# Nanobody edits at the surface of a Flavivirga lipocalin-like protein

Target, a lipocalin-like domain-containing protein from Flavivirga (possibly one domain of it): MKNSFLMLLSLVLINCTSDDSKPKEEGSELLGKWKLIEQLSDPGDGSGTFNPIASNRTIEFFSNGTVTINGILCFMSSQVGDESSGTYSAVSGNDFSDGEIIPDDCDFNFVEPKVFYKIEGANLILWYLCIEPCGQKFIKI

Starting nanobody (VHH, 113 residues): DVQLVESGGGLVQPGGSLRLSCAASESILSSLFMAWYRQGPGEQRELVAVIYLSGSTSYADSVKGRFTISRDNAKNMVYLLMSNLRPEDTAVYYCNRNFGSPWGQGTQVTVSS

Folding the sequences together gives this model.
Amino acid sequence: MKNSFLMLLSLVLINCTSDDSKPKEEGSELLGKWKLIEQLSDPGDGSGTFNPIASNRTIEFFSNGTVTINGILCFMSSQVGDESSGTYSAVSGNDFSDGEIIPDDCDFNFVEPKVFYKIEGANLILWYLCIEPCGQKFIKI
Amino acid sequence: DVQLVESGGGLVQPGGSLRLSCAASESILSSLFMAWYRQGPGEQRELVAVIYLSGSTSYADSVKGRFTISRDNAKNMVYLLMSNLRPEDTAVYYCNRNFGSPWGQGTQVTVSS
Repeated sequence: MKNSFLMLLSLVLINCTSDDSKPKEEGSELLGKWKLIEQLSDPGDGSGTFNPIASNRTIEFFSNGTVTINGILCFMSSQVGDESSGTYSAVSGNDFSDGEIIPDDCDFNFVEPKVFYKIEGANLILWYLCIEPCGQKFIKI
Repeated sequence: DVQLVESGGGLVQPGGSLRLSCAASESILSSLFMAWYRQGPGEQRELVAVIYLSGSTSYADSVKGRFTISRDNAKNMVYLLMSNLRPEDTAVYYCNRNFGSPWGQGTQVTVSS
């Protein structure tokens, strides 16, 4: 069903991205610090889109497999608070995430959460375990 | 949109068992997780069980050890096997997934002596 329209596609391939010929290291795109810029929270009406949000929430991925965030990681929040942490690992075999984060200090009286991450263009997307769809979009700083 | 249809509910006595089914209109491998939720009378919908694409599972404490989530990828089905049912398990049960789908009608489970 999904056909590439040729409109600018071949031209894009030609001009392309030859300016962008330097290889990017996989994994190096994820490493470093990211600032929250948008949040998706579906209030139950199916309107689920990312919208701008003002927040100083940041998440940082380290090469040793750890991640830190200046607030709660166990559930979606835009609030800044005490640092929390987790571990992350790549997951293959699906189109919706590049990997998962296991938060360190969640309350296990409820379902144990995972957070899924994906790099899309210049953005990092986090998907949380929510009753209605919920996620956060970050940009590298 | 992936359509989800719940079935298998009914009236059961305490201590009884039911198996709920969730039929998906597309491959369930297109989701990072599938989950069962429930909503009791006058309550908010709550997460009951989740099965991740990896096959790992997690459960709310109130059902751990009594409920089992599973899936059949070839049939695009997700199941909730409920055992040792209690009156507090009475609810409408729904399935959904990480990117959301329109909620189905759910399937009523009533546990009554």

Numbering is sequential along each chain, not by an antibody scheme. The site combines target loops around Val91 to Ser97, Phe108 to Lys114 and Leu129 to Pro133 with strand residues that include Phe116 and Trp127. The nanobody meets this largely hydrophobic surface with all three CDRs and part of its framework.

All structures and outcomes here are computed, and none has been confirmed by experiment. Each mutant is made from and compared with the parent, the best design so far. Edits are always in the binder.

## The CDR1 and CDR2 contacts

With Leu32Phe in CDR1, predicted affinity is lower. The parent's leucine rests against target Phe96, Ser97 and Phe116, whereas the mutant has no reliable placement on the target. A large nonpolar ring may fit poorly here, even among aromatic neighbors.

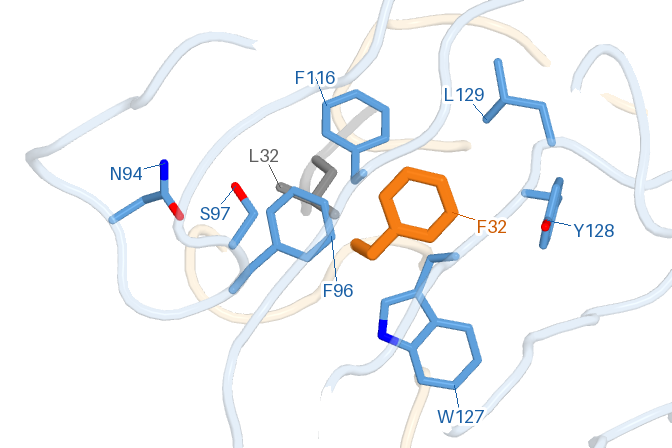
Leu32Phe near target Phe96, Ser97 and Phe116, with the old side chain gray, the new one orange and target residues blue. The close-ups each come from a single predicted structure, whose polar contacts are dashed; the discussion ignores those that don't recur across predictions.

Ser58Pro in CDR2 ranks lower. The serine hydrogen-bonds to the backbone of target Glu112, and with proline the binding mode becomes uncertain. Proline removes the hydroxyl and also constrains the binder's backbone, either of which could contribute.

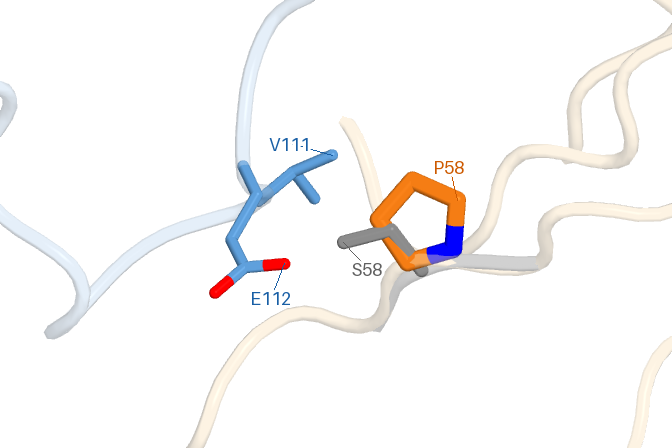
Ser58Pro, laid onto the parent's pose, beside target Val111 and Glu112.

When Tyr52Lys in CDR2 is paired with Phe99Tyr in CDR3, the modelled interface deteriorates. Binder Tyr52 hydrogen-bonds to the target's Glu112 backbone and lies against its Lys114 and Phe116, while binder Phe99 meets target Phe96 and Trp127. The mutant finds no dependable pose. It puts a positive charge near a target lysine and a hydroxyl in a nonpolar contact, and the two effects cannot be separated.

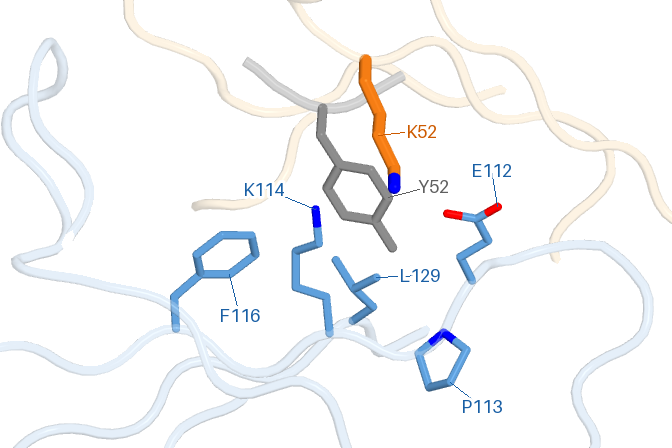
Tyr52Lys with target Glu112, Lys114 and Phe116.

Predicted affinity decreases for the CDR1 pair Ser30Asp and Phe33Met. In the parent, Ser30 touches target Phe96 and Phe33 covers target Leu129; the mutant's position is unresolved. A carboxylate beside an aromatic face could be costly, as could trading a flat ring for a flexible chain.

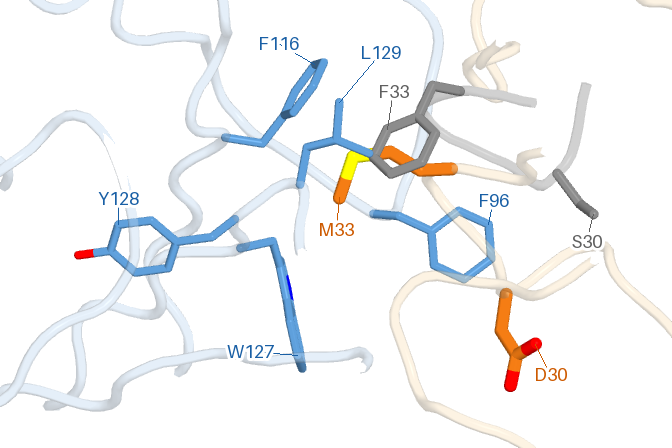
Phe33Met and Ser30Asp near target Phe96, Phe116 and Leu129.

Ser54Asp with Ser58Met, both in CDR2, leaves predicted affinity about the same, and the parent stays. Binder Ser54 only grazes target Lys114, whereas aspartate forms a salt bridge with it but also approaches the like charge of target Glu100. Methionine gives up the serine's hydrogen bond to the Glu112 backbone and spreads over target Phe110, Val111, Pro113 and Leu129.

Nearby, binder Leu47 moves from target Val111 to Phe110, binder Val50 reaches target Leu129, and binder Tyr52 loses its own hydrogen bond to Glu112. Gains and losses appear to cancel, which suggests that other contacts can make up for the serine's bond.

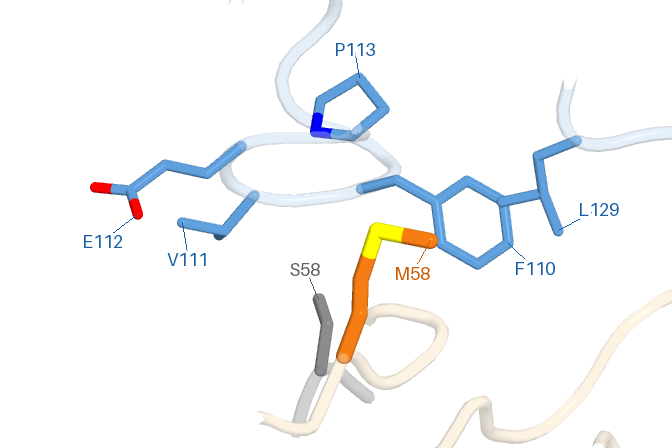
Ser58Met among target Phe110, Val111, Pro113 and Leu129.

Phe33Ile on its own ranks lower. The binder's ring over target Leu129 is replaced by a shorter, branched side chain, and no trustworthy complex emerges. Isoleucine is also hydrophobic, so the position probably depends on shape as well.

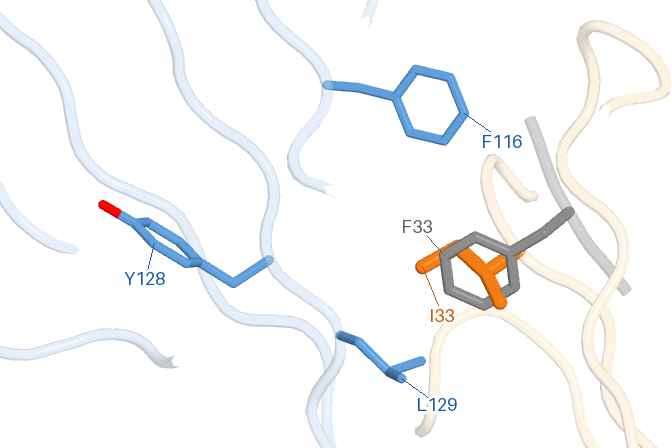
Phe33Ile beside target Phe116, Tyr128 and Leu129.

## CDR3 and the other loops

For Phe99Trp in CDR3, predicted affinity is lower. The original phenyl ring sits against target Phe96 and Trp127, but the mutant cannot be placed with confidence. This aromatic cluster may be unsuited to a larger ring that carries a polar group.

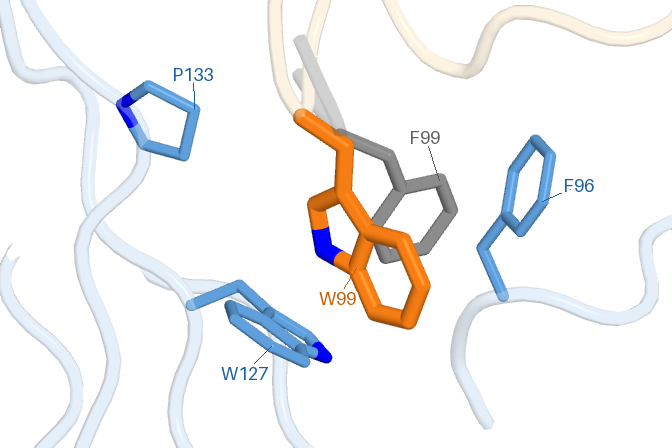
Phe99Trp with target Phe96, Trp127 and Pro133.

Combining Ser58Asp in CDR2 with Gly100Met in CDR3 makes the modelled interface deteriorate. Binder Ser58 bonds to the target's Glu112 backbone and binder Gly100 just brushes target Pro133; the mutant's contacts are uncertain. Aspartate brings charge and normally cannot donate a hydrogen bond, while methionine adds bulk where there was no side chain. Either could be responsible.

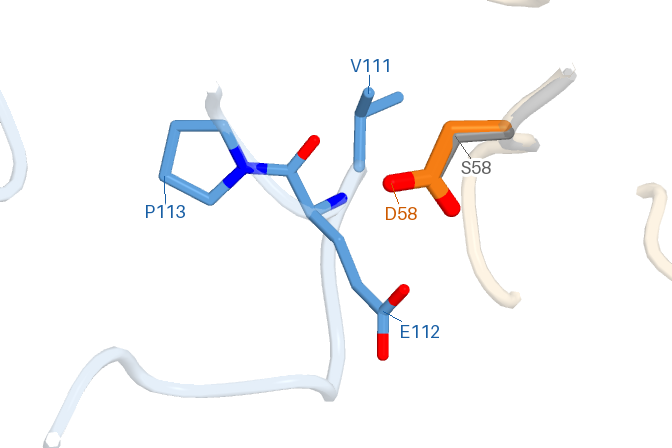
Ser58Asp, laid onto the parent's pose, next to target Val111, Glu112 and Pro113.

The CDR1 mutant with Ser30Arg and Phe33Tyr ranks lower. These are again the binder's contacts with target Phe96 and Leu129, and the prediction settles on no clear arrangement. Tyrosine keeps the ring but adds a hydroxyl that may lack a partner. The long, charged arginine is an equally plausible cause.

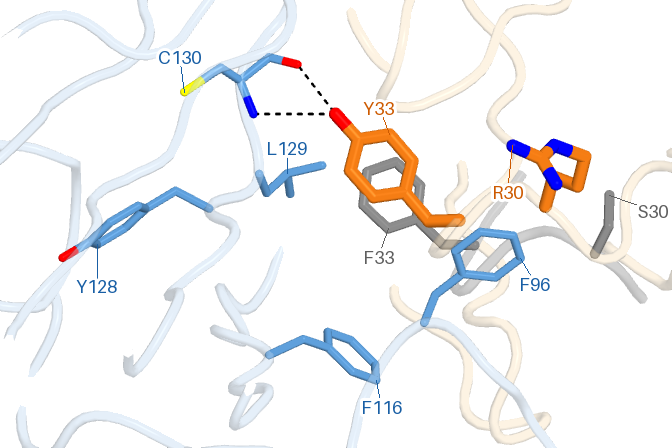
Phe33Tyr and Ser30Arg near target Phe96, Phe116 and Leu129.

With Val50Arg and Tyr52Asp in CDR2, predicted affinity decreases. Binder Val50 lies at the fringe of target Val111 and Leu129, and binder Tyr52 supplies both packing and a backbone hydrogen bond. The mutant has no well-defined pose, perhaps because two charges now face a mostly nonpolar patch and the tyrosine ring is gone.

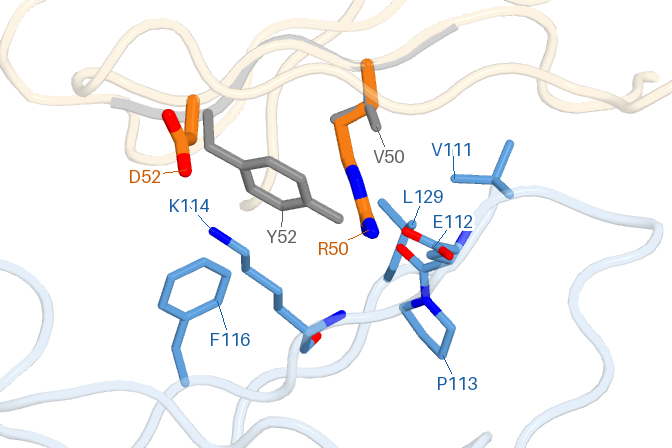
Val50Arg and Tyr52Asp, laid onto the parent's pose, near target Val111, Lys114, Phe116 and Leu129.

Ser54Tyr in CDR2 gives lower predicted affinity. The serine makes only marginal contact with target Lys114, yet the mutant cannot be positioned reliably. Little contact is at stake, so the bulk of the new ring is a possible explanation.

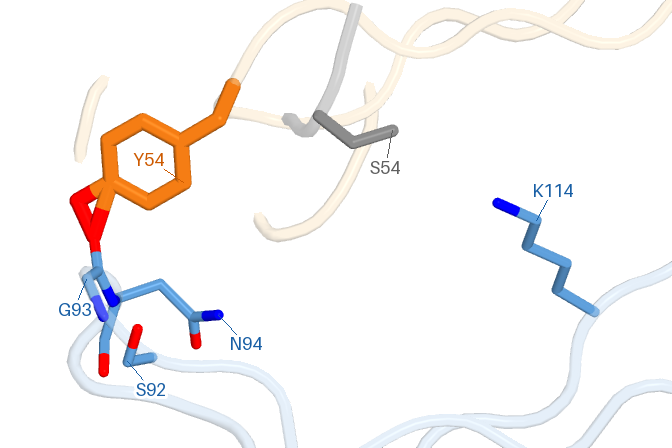
Ser54Tyr near target Ser92, Gly93, Asn94 and Lys114.

## Around CDR1 positions 32 to 34

With Met34Trp in CDR1, the modelled interface improves, and this mutant becomes the parent. Neither side chain makes steady contact with the target. Elsewhere, binder Ser30 leaves target Phe96 and binder Leu32 leaves target Ser97, so the contacts do not explain the gain. Position 34 usually points into a nanobody's core, where tryptophan might change how CDR1 is supported.

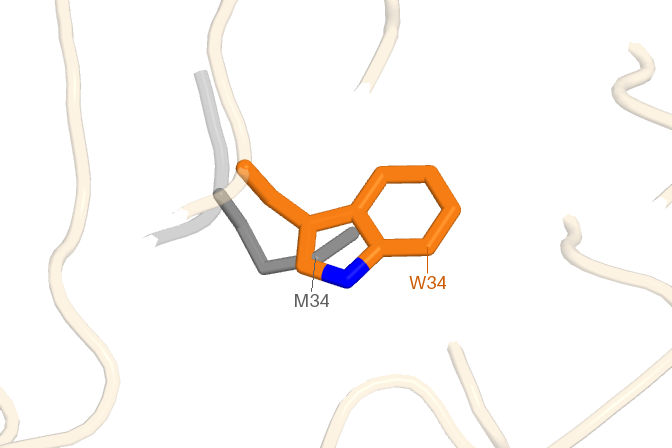
Met34Trp, with no target residue close enough to be drawn.

Phe33Ile, now made alongside Trp34, ranks far lower. Phenylalanine still covers target Leu129 in the parent, and isoleucine again leaves the binding mode unresolved. The same direction in two backgrounds strengthens the inference that the ring matters.

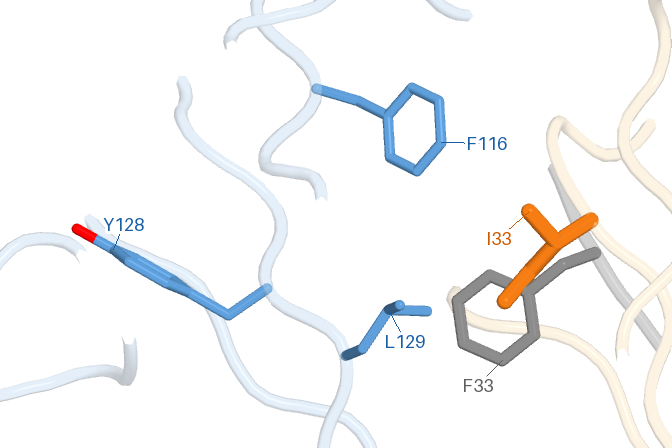
Phe33Ile near target Phe116, Tyr128 and Leu129.

Predicted affinity increases with Leu32His, which is carried forward. Histidine keeps the leucine's contacts with target Phe96, Phe116 and Trp127 and adds Ser97. Binder Phe33 now reaches target Phe116 too, and binder Leu53 shifts from target Asn94 to Phe96. A smaller, more polar ring may suit this boundary between aromatic and polar residues better than phenylalanine, although that edit was made before Trp34 was present.

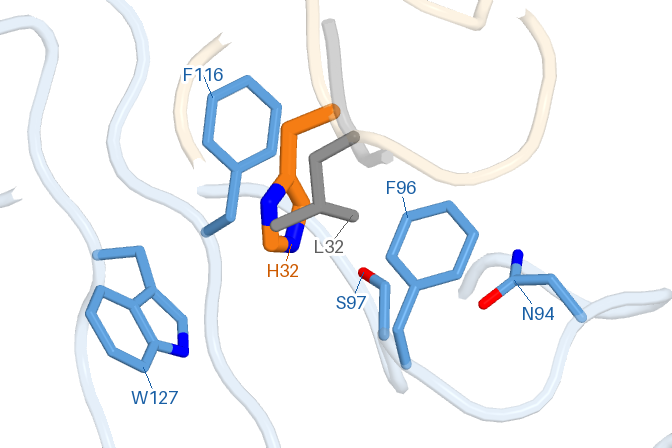
Leu32His among target Phe96, Ser97, Phe116 and Trp127.

His32Pro together with Ser56Gly in CDR2 gives much higher predicted affinity, and both edits pass into the parent. Proline keeps target Phe96 and Phe116, gives up Ser97 and Trp127, and gains Asn94. Glycine loses the serine's hydrogen bond to target Lys114 and makes no steady contact.

Binder Ser30 now forms a hydrogen bond with target Asp95, main chain to main chain, and binder Ser31 meets target Phe96. Binder Leu53 returns from target Phe96 to Asn94, and binder Leu47 loses target Leu129. Proline may hold CDR1 in a shape that fits this target loop, while glycine may ease the CDR2 turn. Neither edit is tested alone, so the gain belongs to the pair.

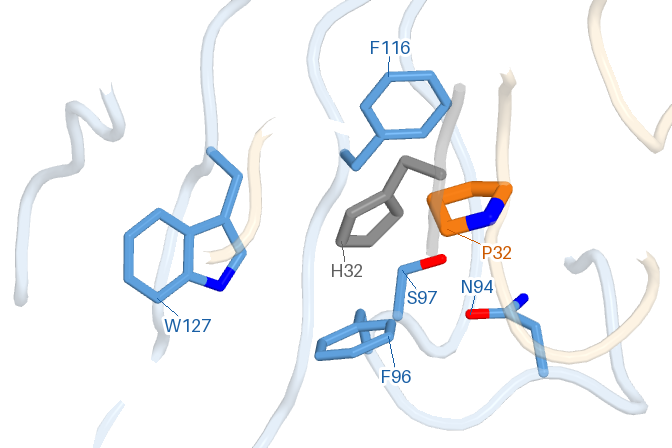
His32Pro with target Asn94, Phe96 and Phe116.

## CDR2 along the target's Val111 to Lys114 segment

Ser58Arg ranks far lower. The parent's serine touches target Val111 and bonds to the Glu112 backbone, whereas the arginine mutant has no dependable orientation. Since the similarly long methionine is tolerated in an earlier pair, charge may be more of a problem than length.

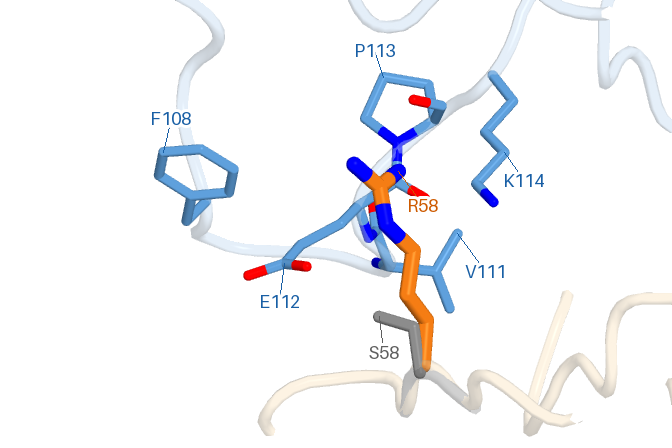
Ser58Arg, laid onto the parent's pose, near target Val111, Glu112 and Lys114.

Under Tyr52Arg, the modelled interface deteriorates sharply. The tyrosine bonds to the target's Glu112 backbone and lies against its Lys114, Phe116 and Leu129; no reliable contacts can be read for arginine. All three charged replacements at position 52 occur in lower-ranking mutants, whatever their sign, which points to the value of a neutral ring. Only this one isolates the position.

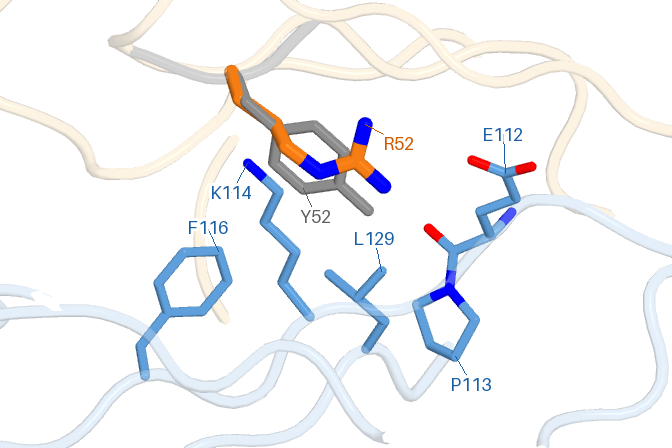
Tyr52Arg, laid onto the parent's pose, with target Glu112, Lys114, Phe116 and Leu129.

For Ser58Arg with Tyr59Ala, predicted affinity is much lower. Binder Tyr59 only skims target Phe110 and Val111, and the complex is as uncertain as with Ser58Arg alone. Shrinking the neighbor does not rescue the arginine, and the alanine's own effect is unknown.

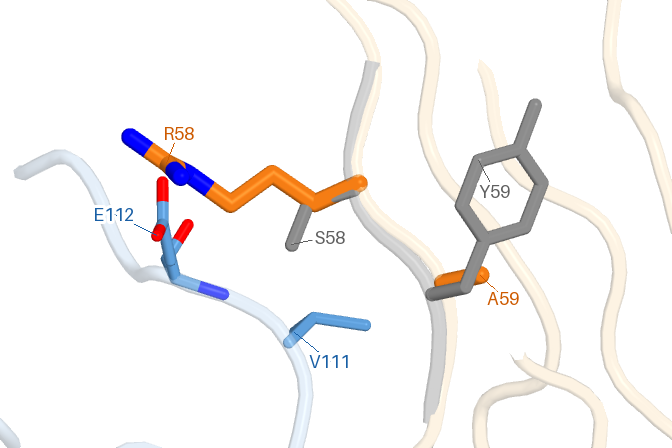
Ser58Arg and Tyr59Ala, laid onto the parent's pose, beside target Val111 and Glu112.

## The whole interface

The best design differs from the start by Leu32Pro, Met34Trp and Ser56Gly. It ranks far higher, and its interface is predicted with confidence.

Final sequence: DVQLVESGGGLVQPGGSLRLSCAASESILSSPFWAWYRQGPGEQRELVAVIYLSGGTSYADSVKGRFTISRDNAKNMVYLLMSNLRPEDTAVYYCNRNFGSPWGQGTQVTVSS

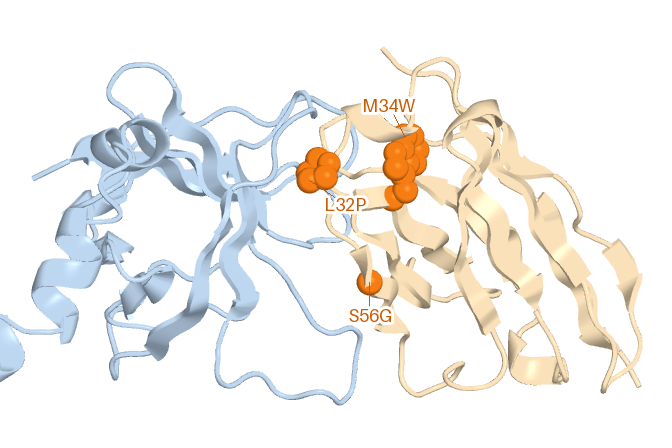
The final complex, with the target pale blue, the binder pale orange and the side chains that differ from the start as orange spheres.

## What the predictions favor

The predictions favor keeping three binder aromatics: Phe33 on target Phe116 and Leu129, Phe99 on target Phe96 and Trp127, and Tyr52 across target Lys114, Phe116 and Leu129. Binder Tyr52 and the small, neutral Ser58 also hydrogen-bond to the target's Glu112 backbone.

In CDR1, the preferred arrangement is a compact Pro32 against target Asn94, Phe96 and Phe116, found together with Gly56 in CDR2. Trp34 helps, apparently indirectly, and Ser30 pairs with the target's Asp95 backbone. In CDR2, the small Ser54 ends up hydrogen-bonded to target Glu100 and Lys114.

Several unedited binder positions complete the modelled interface, though their preferences are untested. Tyr37, Arg45 and Trp103 surround target Ile131, Arg45 forms a salt bridge with target Glu132, and Asn98 bonds to the target's Cys130 backbone.

The edits to avoid are charged side chains at binder positions 52 and 58, proline at 58, isoleucine at 33, and larger rings such as phenylalanine at 32, tyrosine at 54 and tryptophan at 99. Charges at 30 and 50 are suspect too, but appear only in pairs. Overall, the predictions favor well-shaped loops and closely fitted, uncharged side chains over added bulk or charge.